The starting design was an antibody Fv modelled against the bacterial putative regulatory protein EII23_01380.

Target sequence: MARERVINIGFGNFVLAGRIVGMVSSASLPMKRLREDARAAGRLIDATQGRKTRSILITDSNHVILSAIQPETLSQRFAQEESS

Starting design: VH: EVQLVQSGAEVKKPGSSVKVSCKASGGTFSDYSFSWVRQAPGQGLEWMGVIILFVDFTNYAQKFQGRVTITADESTSTAYMELSSLRSEDTAVYYCARRSVDEGMGLALAYWGQGTLVTVSS VL: NFMLTQPHSVSESPGKTVTISCTRSSGSTGKLYVQWYQQRPGSAPTTVIYDDSKRPSGVPDRFSGSIDSSSNSASLTISGLKTEDEADYYCQSKSLSKVSWVFGGGTKLTVL

A model of the two together, with the target as the first chain:
């Protein structure tokens, strides 16, 4: 079987592409409420190292992963052809 | 036991709107994402859109952008799909479907409602 | 966006093996992630394969799935065909960057 693809989300952090429901721009969401709700549920993963959140990744386990990488850049990484 | 129970069949005139409901039982409603998928007579499955409840996010297939609205009511554990400006080509069975969260089904639409036939006729 | 292409129909005799292909349009890149659904007449679809090759509980092991990255395609293989396997089969993949689901056109399996 082909190895599951990992996607760089900044600062040496990676996600398994097959576990991501979707990636959305932080500008599309009410970030204060989203961050608070995910933290309270124990489902927040902050991969920004304190930088401005630009992208939100939503996992199949309903975790919310915050990334400082721009949505366009992450979109390209998700779409990038896997070499064999 | 997880069940998705949809509202009954509807007959609509061209130019009107339809709103189909999908009541979910079992589990925590706010943890779910719901997709709406339709199937015209003799045709294949066509994805219309999704609502991801815990981040309050919706997205629609380009074909339906501007005509479809997907919402949810947490107090009644019900997801909704409204399709406006109906045409005869919108005659189809409309399904709601969702992922399993904790049962290891990956990204598959693991649970499906029974379908709602919407007939658009003059 | 991408499209998933399936043969319109396939047929095979009971006890034999059939393979249904699912090919992603050539302009798309990235790993192909595929689910397979079975739909019997008058019923909602049910999942028979998820995450390319995994079976949900209750799905017989004669159903198997695979990915061929070099041809940008996936396959559903059903061995030991039974008359109850006569149904429509859909592949489905997901656009992760656009939060959208894509279905193949469907394949009618006839068991003769």
């Amino acid at each position: 079987m082909a190895r599951e693809r990992v996607i760089n989300i900044g600062f040496g952090n990676f996600v398994l592409a097959g576990r991501i429901v979707g990636m959305v721009s932080s500008a599309s969401l009410p970030m204060k409420r989203l961050r608070e709700d995910a933290r309270a549920a124990g489902r927040l993963i902050d991969a920004t190292q304190g930088r401005k959140t630009r992208s939100i990744l939503i996992t199949d386990s309903n975790h919310v992963i915050l990334s400082a990488i721009q949505p366009e850049t992450l979109s390209q990484r998700f779409a990038q052809e896997e070499s064999s | 036991e997880v069940q998705l129970v949809q509202s009954g069949a509807e007959v609509k005139k061209p130019g009107s709107s339809v709103k189909v409901s999908c009541k979910a039982s079992g589990g925590t409603f706010s943890d779910y994402s719901f997709s709406w998928v339709r199937q015209a007579p003799g045709q294949g499955l066509e994805w219309m859109g999704v609502i991801i409840l815990f981040v309050d996010f919706t997205n629609y297939a380009q074909k339906f952008q501007g005509r479809v609205t997907i919402t949810a009511d947490e107090s009644t554990s019900t997801a909704y799909m409204e399709l406006s400006s109906l045409r005869s080509e919108d005659t189809a069975v409309y399904y709601c479907a969702r992922r399993s969260v904790d049962e290891g089904m990956g990204l598959a639409l693991a649970y499906w409602g029974q379908g709602t036939l919407v007939t658009v006729s003059s | 966006n991408f499209m998933l292409t399936q043969p319109h129909s396939v047929s095979e005799s009971p006890g034999k093996t059939v393979t249904i292909s699912c090919t992603r349009s050539s302009g798309s890149t990235g790993k192909l992630y595929v689910q397979w659904y079975q739909q019997r007449p008058g019923s909602a679809p049910t999942t028979v394969i998820y995450d390319d090759s995994k079976r949900p509980s209750g799905v017989p092991d004669r159903f198997s799935g695979s990915i061929d990255s070099s041809s940008n395609s996936a396959s559903l293989t059903i061995s030991g065909l039974k008359t109850e396997d006569e149904a429509d089969y859909y592949c489905q993949s997901k656009s992760l960057s656009k939060v959208s689901w894509v279905f193949g056109g469907g394949t009618k399996l006839t068991v003769l």

Structures and outcomes alike were computed, not measured: each binding effect was predicted by evaluating a modelled interface. Numbering is sequential along each chain. Binder residues are marked HC (heavy chain) or LC (light chain), and unmarked residues are the target's.

In CDR-H2, HC F54, HC V55 and HC F57 covered a hydrophobic patch that included V24, L34, I58 and V64. Nearby, HC R99 hydrogen-bonded to N62 and the D60 backbone. The light chain lay across the stretch from A17 to G22, paired LC D51 with R19, and reached toward both ends of the target. This design was the first template, the running best on which candidates were built.

The first candidate carried HC D31->T / LC S53->M / LC K94->V / LC V99->L. HC D31 had formed a salt bridge with R43, LC K94 had hydrogen-bonded to the V21 backbone, and LC V99 had rested on G22, while LC S53 had no regular partner. The candidate was predicted to bind more weakly. It could not be placed reliably on the target, so the cause remained unclear.

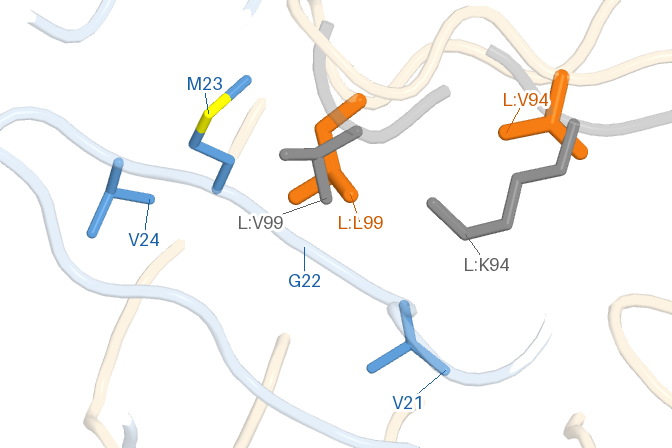
LC V99->L / LC K94->V near target V21 to V24, with old side chains gray, new ones orange and target residues blue. These views use one predicted model apiece and draw its polar contacts as dashes; a bond that most other predictions lack is treated as absent in the text.

LC K31->R exchanged a lysine lying against E4 for another positive residue. The prediction was essentially unchanged, and the template stayed. The arginine only grazed A2 to R5, apparently finding no firm partner.

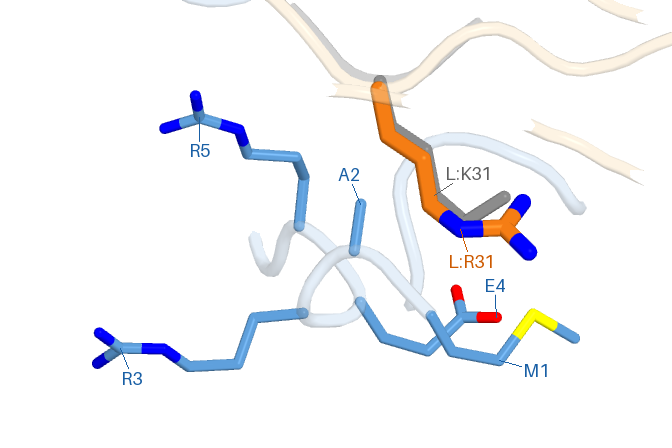
LC K31->R beside target M1 to R5, with the old binder laid onto the new pose.

Next came HC Y32->N / LC K31->Y / LC L32->R / LC V99->M. Of the old residues, only LC K31 (on E4) and LC V99 (on G22) had made steady contact. The predicted gain was large, and this became the template. In a shifted pose, LC R32 packed against A2 and R3 and formed a salt bridge with E4, while LC M99 reached I20, G22 and F78. The other two new residues made only faint contact. LC R24 also paired with E82, although HC D31 lost R43. A complementary charge and a longer, flexible hydrophobic side chain plausibly helped, but neither was tested alone.

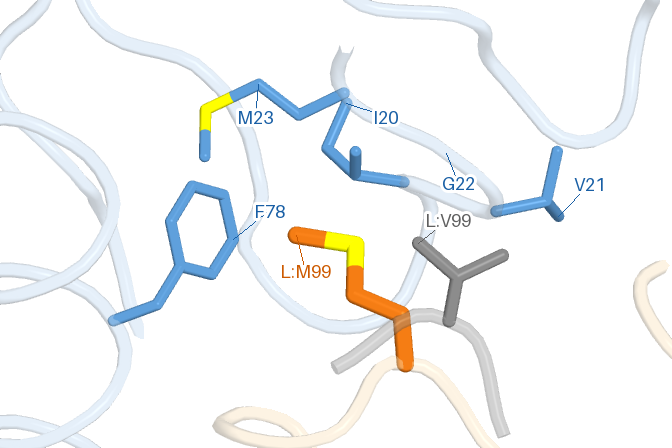
LC V99->M among target I20 to M23 and F78, with the old binder laid onto the new pose.

HC V55->Y / LC T29->S replaced a valine that sat on L34 and I58 and a threonine whose backbone hydrogen-bonded to R5. The modelled interface deteriorated. The tyrosine added V64 and a bond to the N62 backbone, but HC F54 lost V64, and the serine merely brushed R5 and E81. Crowding in CDR-H2 or a looser CDR-L1 could have been responsible.

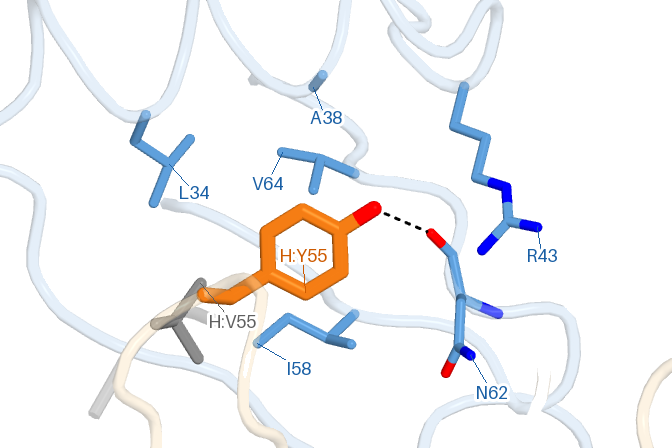
HC V55->Y with target L34, I58, N62 and V64.

Another candidate combined HC F57->Y / LC Y31->R / LC K94->H / LC S95->D. HC F57 had covered G22 and V24, and LC K94 had engaged G18 and the I20 backbone. LC Y31 had only skimmed A2, as LC S95 had E82. It came out level in the prediction and was not kept. The pose moved, giving LC R31 a salt bridge with E81 and LC H94 a bond to the V21 backbone, while LC R32 lost its bridge to E4. Gains and losses may have cancelled.

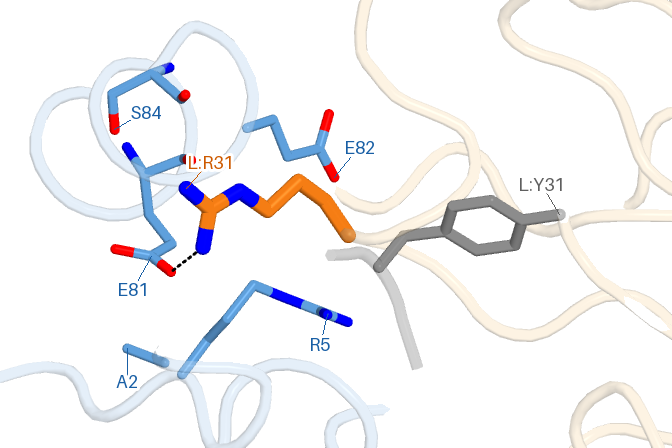
LC Y31->R with target A2, R5, E81, E82 and S84.

In HC D31->N / HC F57->Y / LC T29->I / LC S95->D, the old aspartate and threonine had bonded through their backbones to N62 and R5, respectively. The phenylalanine had covered G22 and V24, and the serine had grazed E82. A large predicted loss followed. The pose shifted, LC I29 and LC D95 had no lasting contacts, and LC R32 lost its hold on A2 and E4, suggesting a disturbed grip on the target's N-terminus.

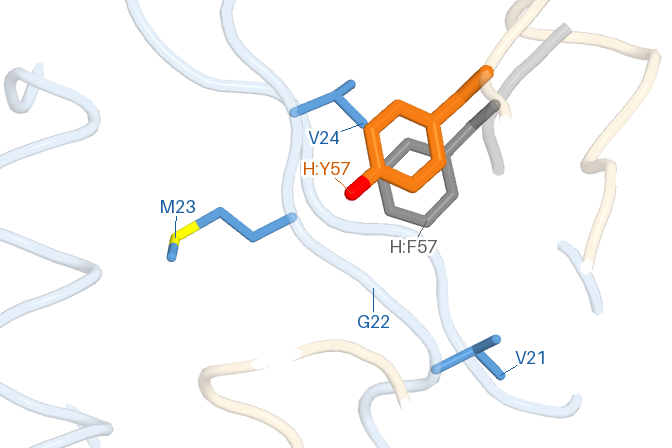
HC F57->Y beside target V21 to V24.

HC V55->Q alone changed the valine on L34 and I58. This candidate was predicted to bind much more weakly. Glutamine kept L34 but not I58, and HC F57 lost G22. A new salt bridge from HC E74 to R33 did not compensate. A polar amide probably suited this hydrophobic patch poorly.

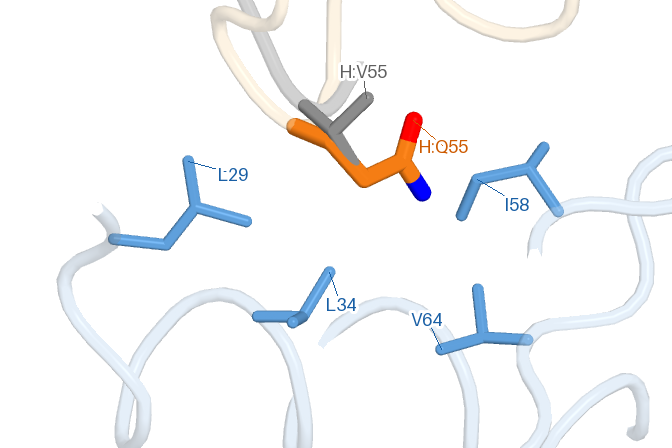
HC V55->Q with target L29, L34, I58 and V64.

LC G27->Q / LC R32->E altered a glycine lightly touching E82 and S83 and the arginine that held A2, R3 and E4. The pair came out behind in the prediction. The glutamine grazed E81, and the glutamate made only a hydrogen bond from its backbone to R3. A negative charge near E4 may have been unfavorable, though losing glycine's flexibility could also have mattered.

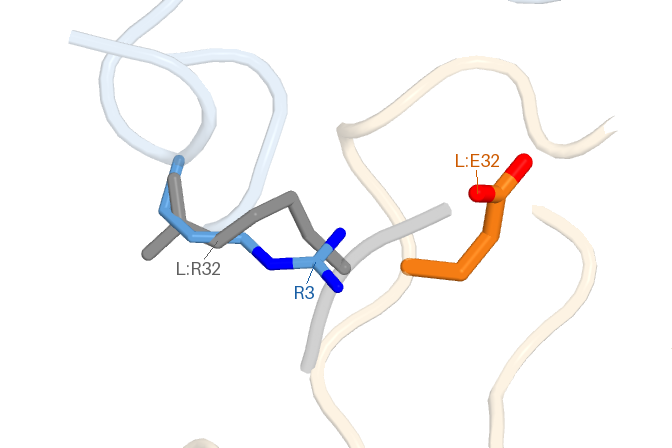
LC R32->E near target R3, with the old binder laid onto the new pose.

HC L107->H / LC G30->L / LC R32->F / LC Y33->S followed. HC L107 had rested on D60, LC G30 had paired backbones with R3, LC R32 had bridged to E4, and LC Y33 had hydrogen-bonded to E4 while covering G18 and R19. The modelled interface deteriorated sharply. No dependable pose emerged, so the cost could not be traced to any one substitution.

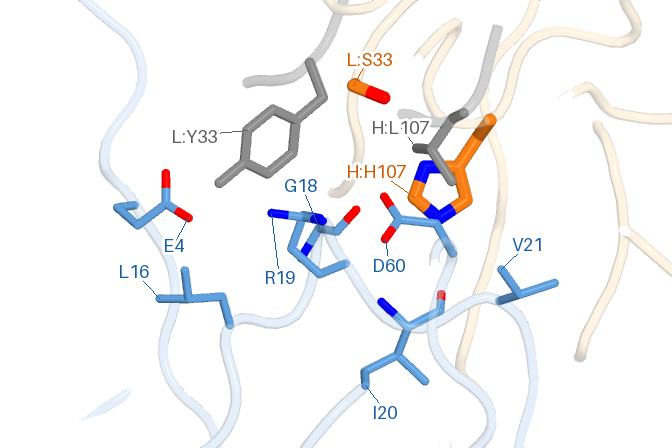
HC L107->H / LC Y33->S with target E4, G18 to V21 and D60.

LC T29->I / LC S95->Q / LC L96->A / LC M99->V spanned two loops. The threonine had bonded to R5 and the serine had brushed E82. The leucine had packed against A17, E81 and E82, and the methionine against I20, G22 and F78. The set was predicted to destabilize the complex. In an altered pose, LC A96 touched only F78, LC V99 only G22, and the other two almost nothing. The shorter CDR-L3 side chains probably filled the surface less well, though their effect was not isolated.

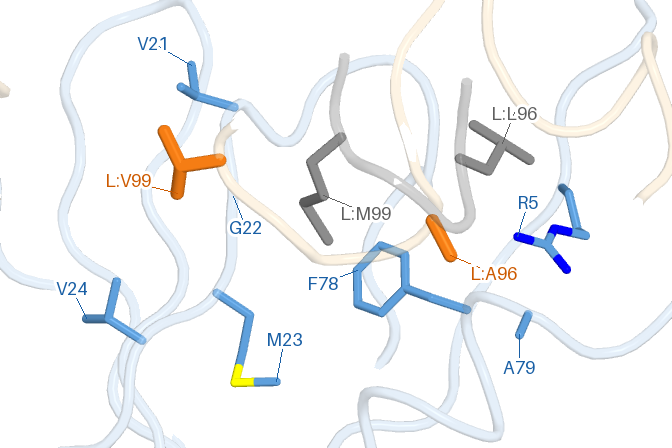
LC L96->A / LC M99->V with target R5, V21 to V24, F78 and A79.

LC T29->I was then tried alone, replacing the threonine whose backbone bonded to R5. It came out far behind in the prediction. Isoleucine scarcely reached R3, and distant contacts disappeared, including HC V55 on I58 and HC F57 on G22. Since isoleucine has the same backbone groups, its bulkier, nonpolar side chain may have acted indirectly, through the shape of the loop.

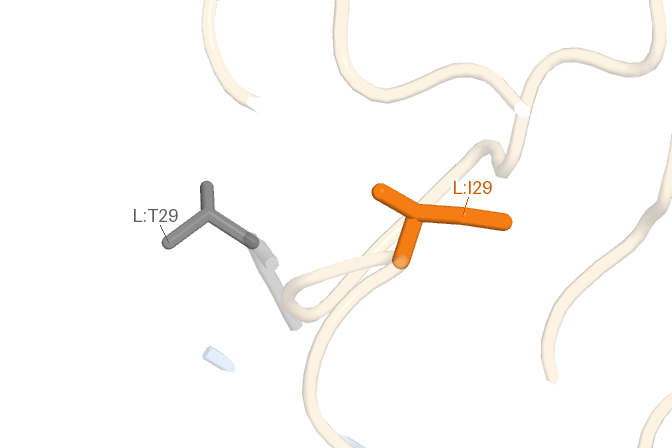
LC T29->I with the old binder laid onto the new pose and no target residue close enough to draw.

LC S28->D / LC Y33->L changed a serine hydrogen-bonded to R5 and the E82 backbone, and the tyrosine on E4, G18 and R19. The result was a large predicted loss. Aspartate barely met E82. Leucine still packed in place but could not hydrogen-bond to E4, and LC R32 lost its salt bridge there. Either repulsion from E82 or the missing tyrosine hydroxyl might explain the result.

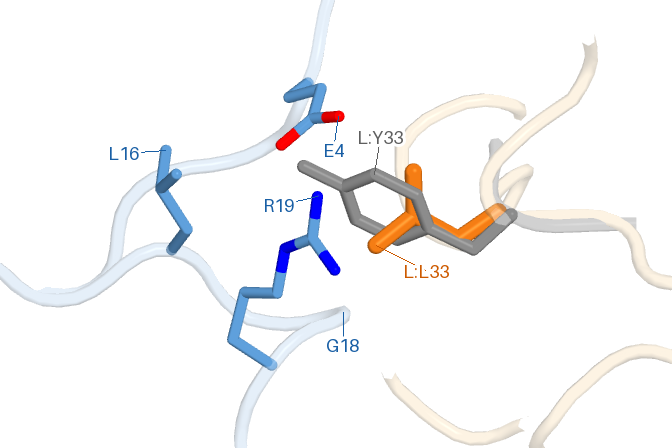
LC Y33->L with target E4, L16, G18 and R19.

HC L107->F / LC L96->A replaced two leucines, the first on D60 and the second on A17, E81 and E82. Binding was predicted to be much weaker. The phenylalanine spread over G18 to V21 as well as D60, while the alanine retained only its backbone bond to E82. The extra aromatic contact may have failed to repay the lost packing, or may itself have crowded the interface.

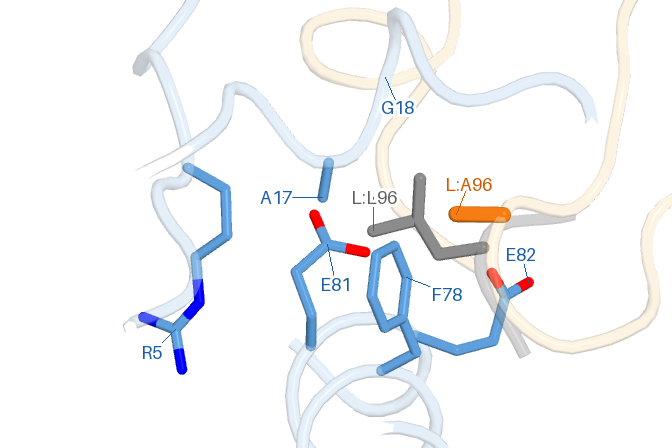
LC L96->A with target R5, A17, G18, F78, E81 and E82.

LC S28->N changed only the serine between R5 and E82. The modelled interface improved, and this candidate became the template. Asparagine kept a hydrogen bond to R5, packed against R5 and S84, and bonded to the E81 backbone. A neutral amide can both donate and accept hydrogen bonds, which probably suited a site flanked by opposite charges.

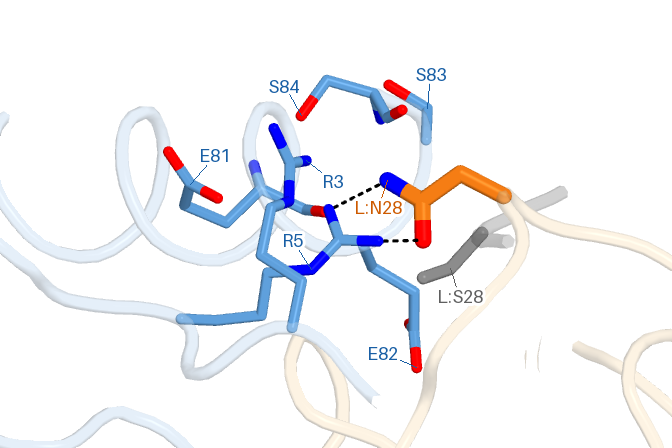
LC S28->N with target R3, R5 and E81 to S84.

On this template, HC V55->Y alone replaced the valine on L34 and I58. It was predicted to destabilize the complex strongly. Tyrosine added contacts with N62 and V64, but HC F54 lost its packing on I58 and N62. The large ring seemed to gain its contacts at its neighbor's expense.

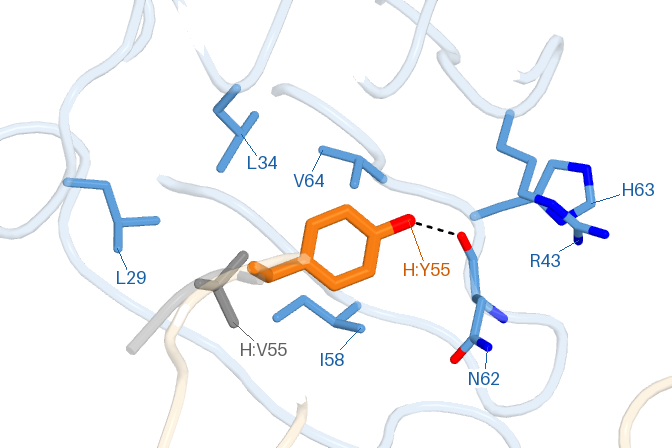
HC V55->Y with target L34, I58 and N62 to V64.

LC Y31->R / LC S95->H replaced a tyrosine that skimmed A2 and a serine that by now hydrogen-bonded to E82. The candidate was predicted to bind more tightly and was carried forward. LC R31 formed a salt bridge with E82 and bonded to its backbone, despite lying against the like-charged R5, and LC H95 packed against E82. Closer engagement of that glutamate was the likely reason. Neither substitution was isolated, and the same arginine had earlier been part of a level result.

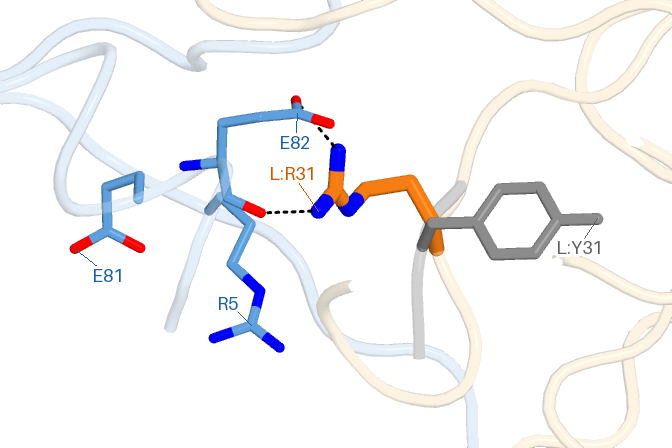
LC Y31->R with target R5, E81 and E82.

LC R32->K swapped the arginine that touched A2 and bridged to E4. Predicted binding hardly changed, so the template was retained. Lysine made no persistent contact, but LC R31 gained a backbone bond with R3 and LC S69 settled on A2. These may have compensated, suggesting that the E4 salt bridge was dispensable here.

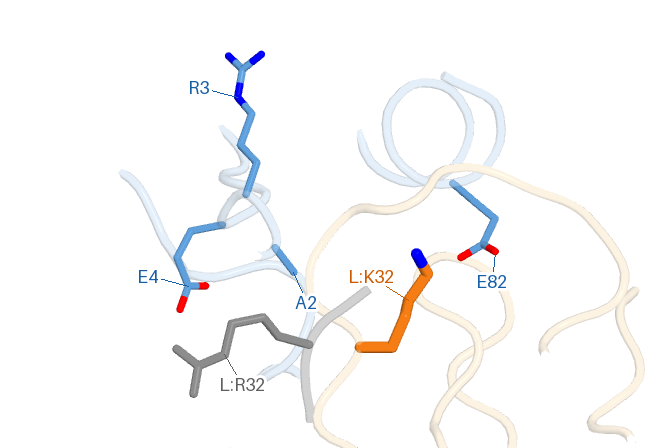
LC R32->K with target A2, R3, E4 and E82.

The best design overall carried HC Y32->N / LC S28->N / LC K31->R / LC L32->R / LC S95->H / LC V99->M. It came out far ahead of the start in the prediction, with a confidently modelled interface.

Final design: VH: EVQLVQSGAEVKKPGSSVKVSCKASGGTFSDNSFSWVRQAPGQGLEWMGVIILFVDFTNYAQKFQGRVTITADESTSTAYMELSSLRSEDTAVYYCARRSVDEGMGLALAYWGQGTLVTVSS VL: NFMLTQPHSVSESPGKTVTISCTRSSGNTGRRYVQWYQQRPGSAPTTVIYDDSKRPSGVPDRFSGSIDSSSNSASLTISGLKTEDEADYYCQSKHLSKMSWVFGGGTKLTVL

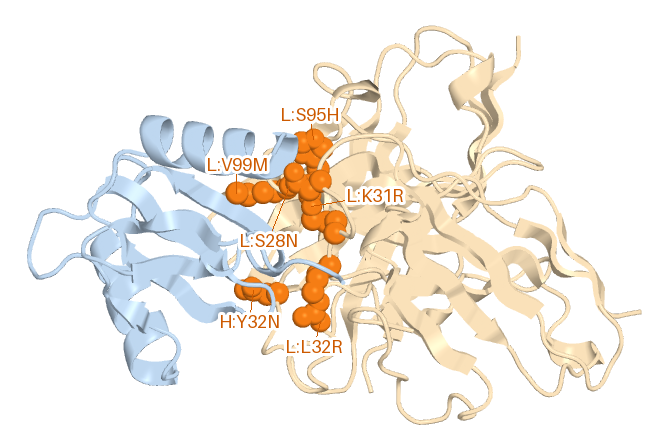
The whole final complex, with the target pale blue, the binder pale orange and side chains that differ from the start as orange spheres.

On the heavy chain, the predictions favored aromatic HC F54 and HC F57 flanking a small hydrophobic HC V55 over V24, L34, I58 and V64. Both a polar glutamine and a bulky tyrosine at HC position 55 brought large predicted losses. HC R99 supplied hydrogen bonds to the adjoining D60 and N62.

On the light chain, the favored designs had sizeable hydrophobic side chains in CDR-L3, with LC L96 on A17 and LC M99 across I20 to M23 and F78. They held the target's charged ends with polar and positive residues: LC N28 at R5 and S84, LC R24, LC R31 and LC H95 at E82, and LC R32 and LC Y33 at E4. Lysine was tolerated at LC position 32.

The predictions argued against isoleucine in place of LC T29. Less directly, because these came in combinations, they also disfavored acidic residues at LC positions 28 and 32, shortening LC L96 and replacing LC Y33. A side chain with more contacts was no guarantee of a predicted gain when its neighbors lost theirs.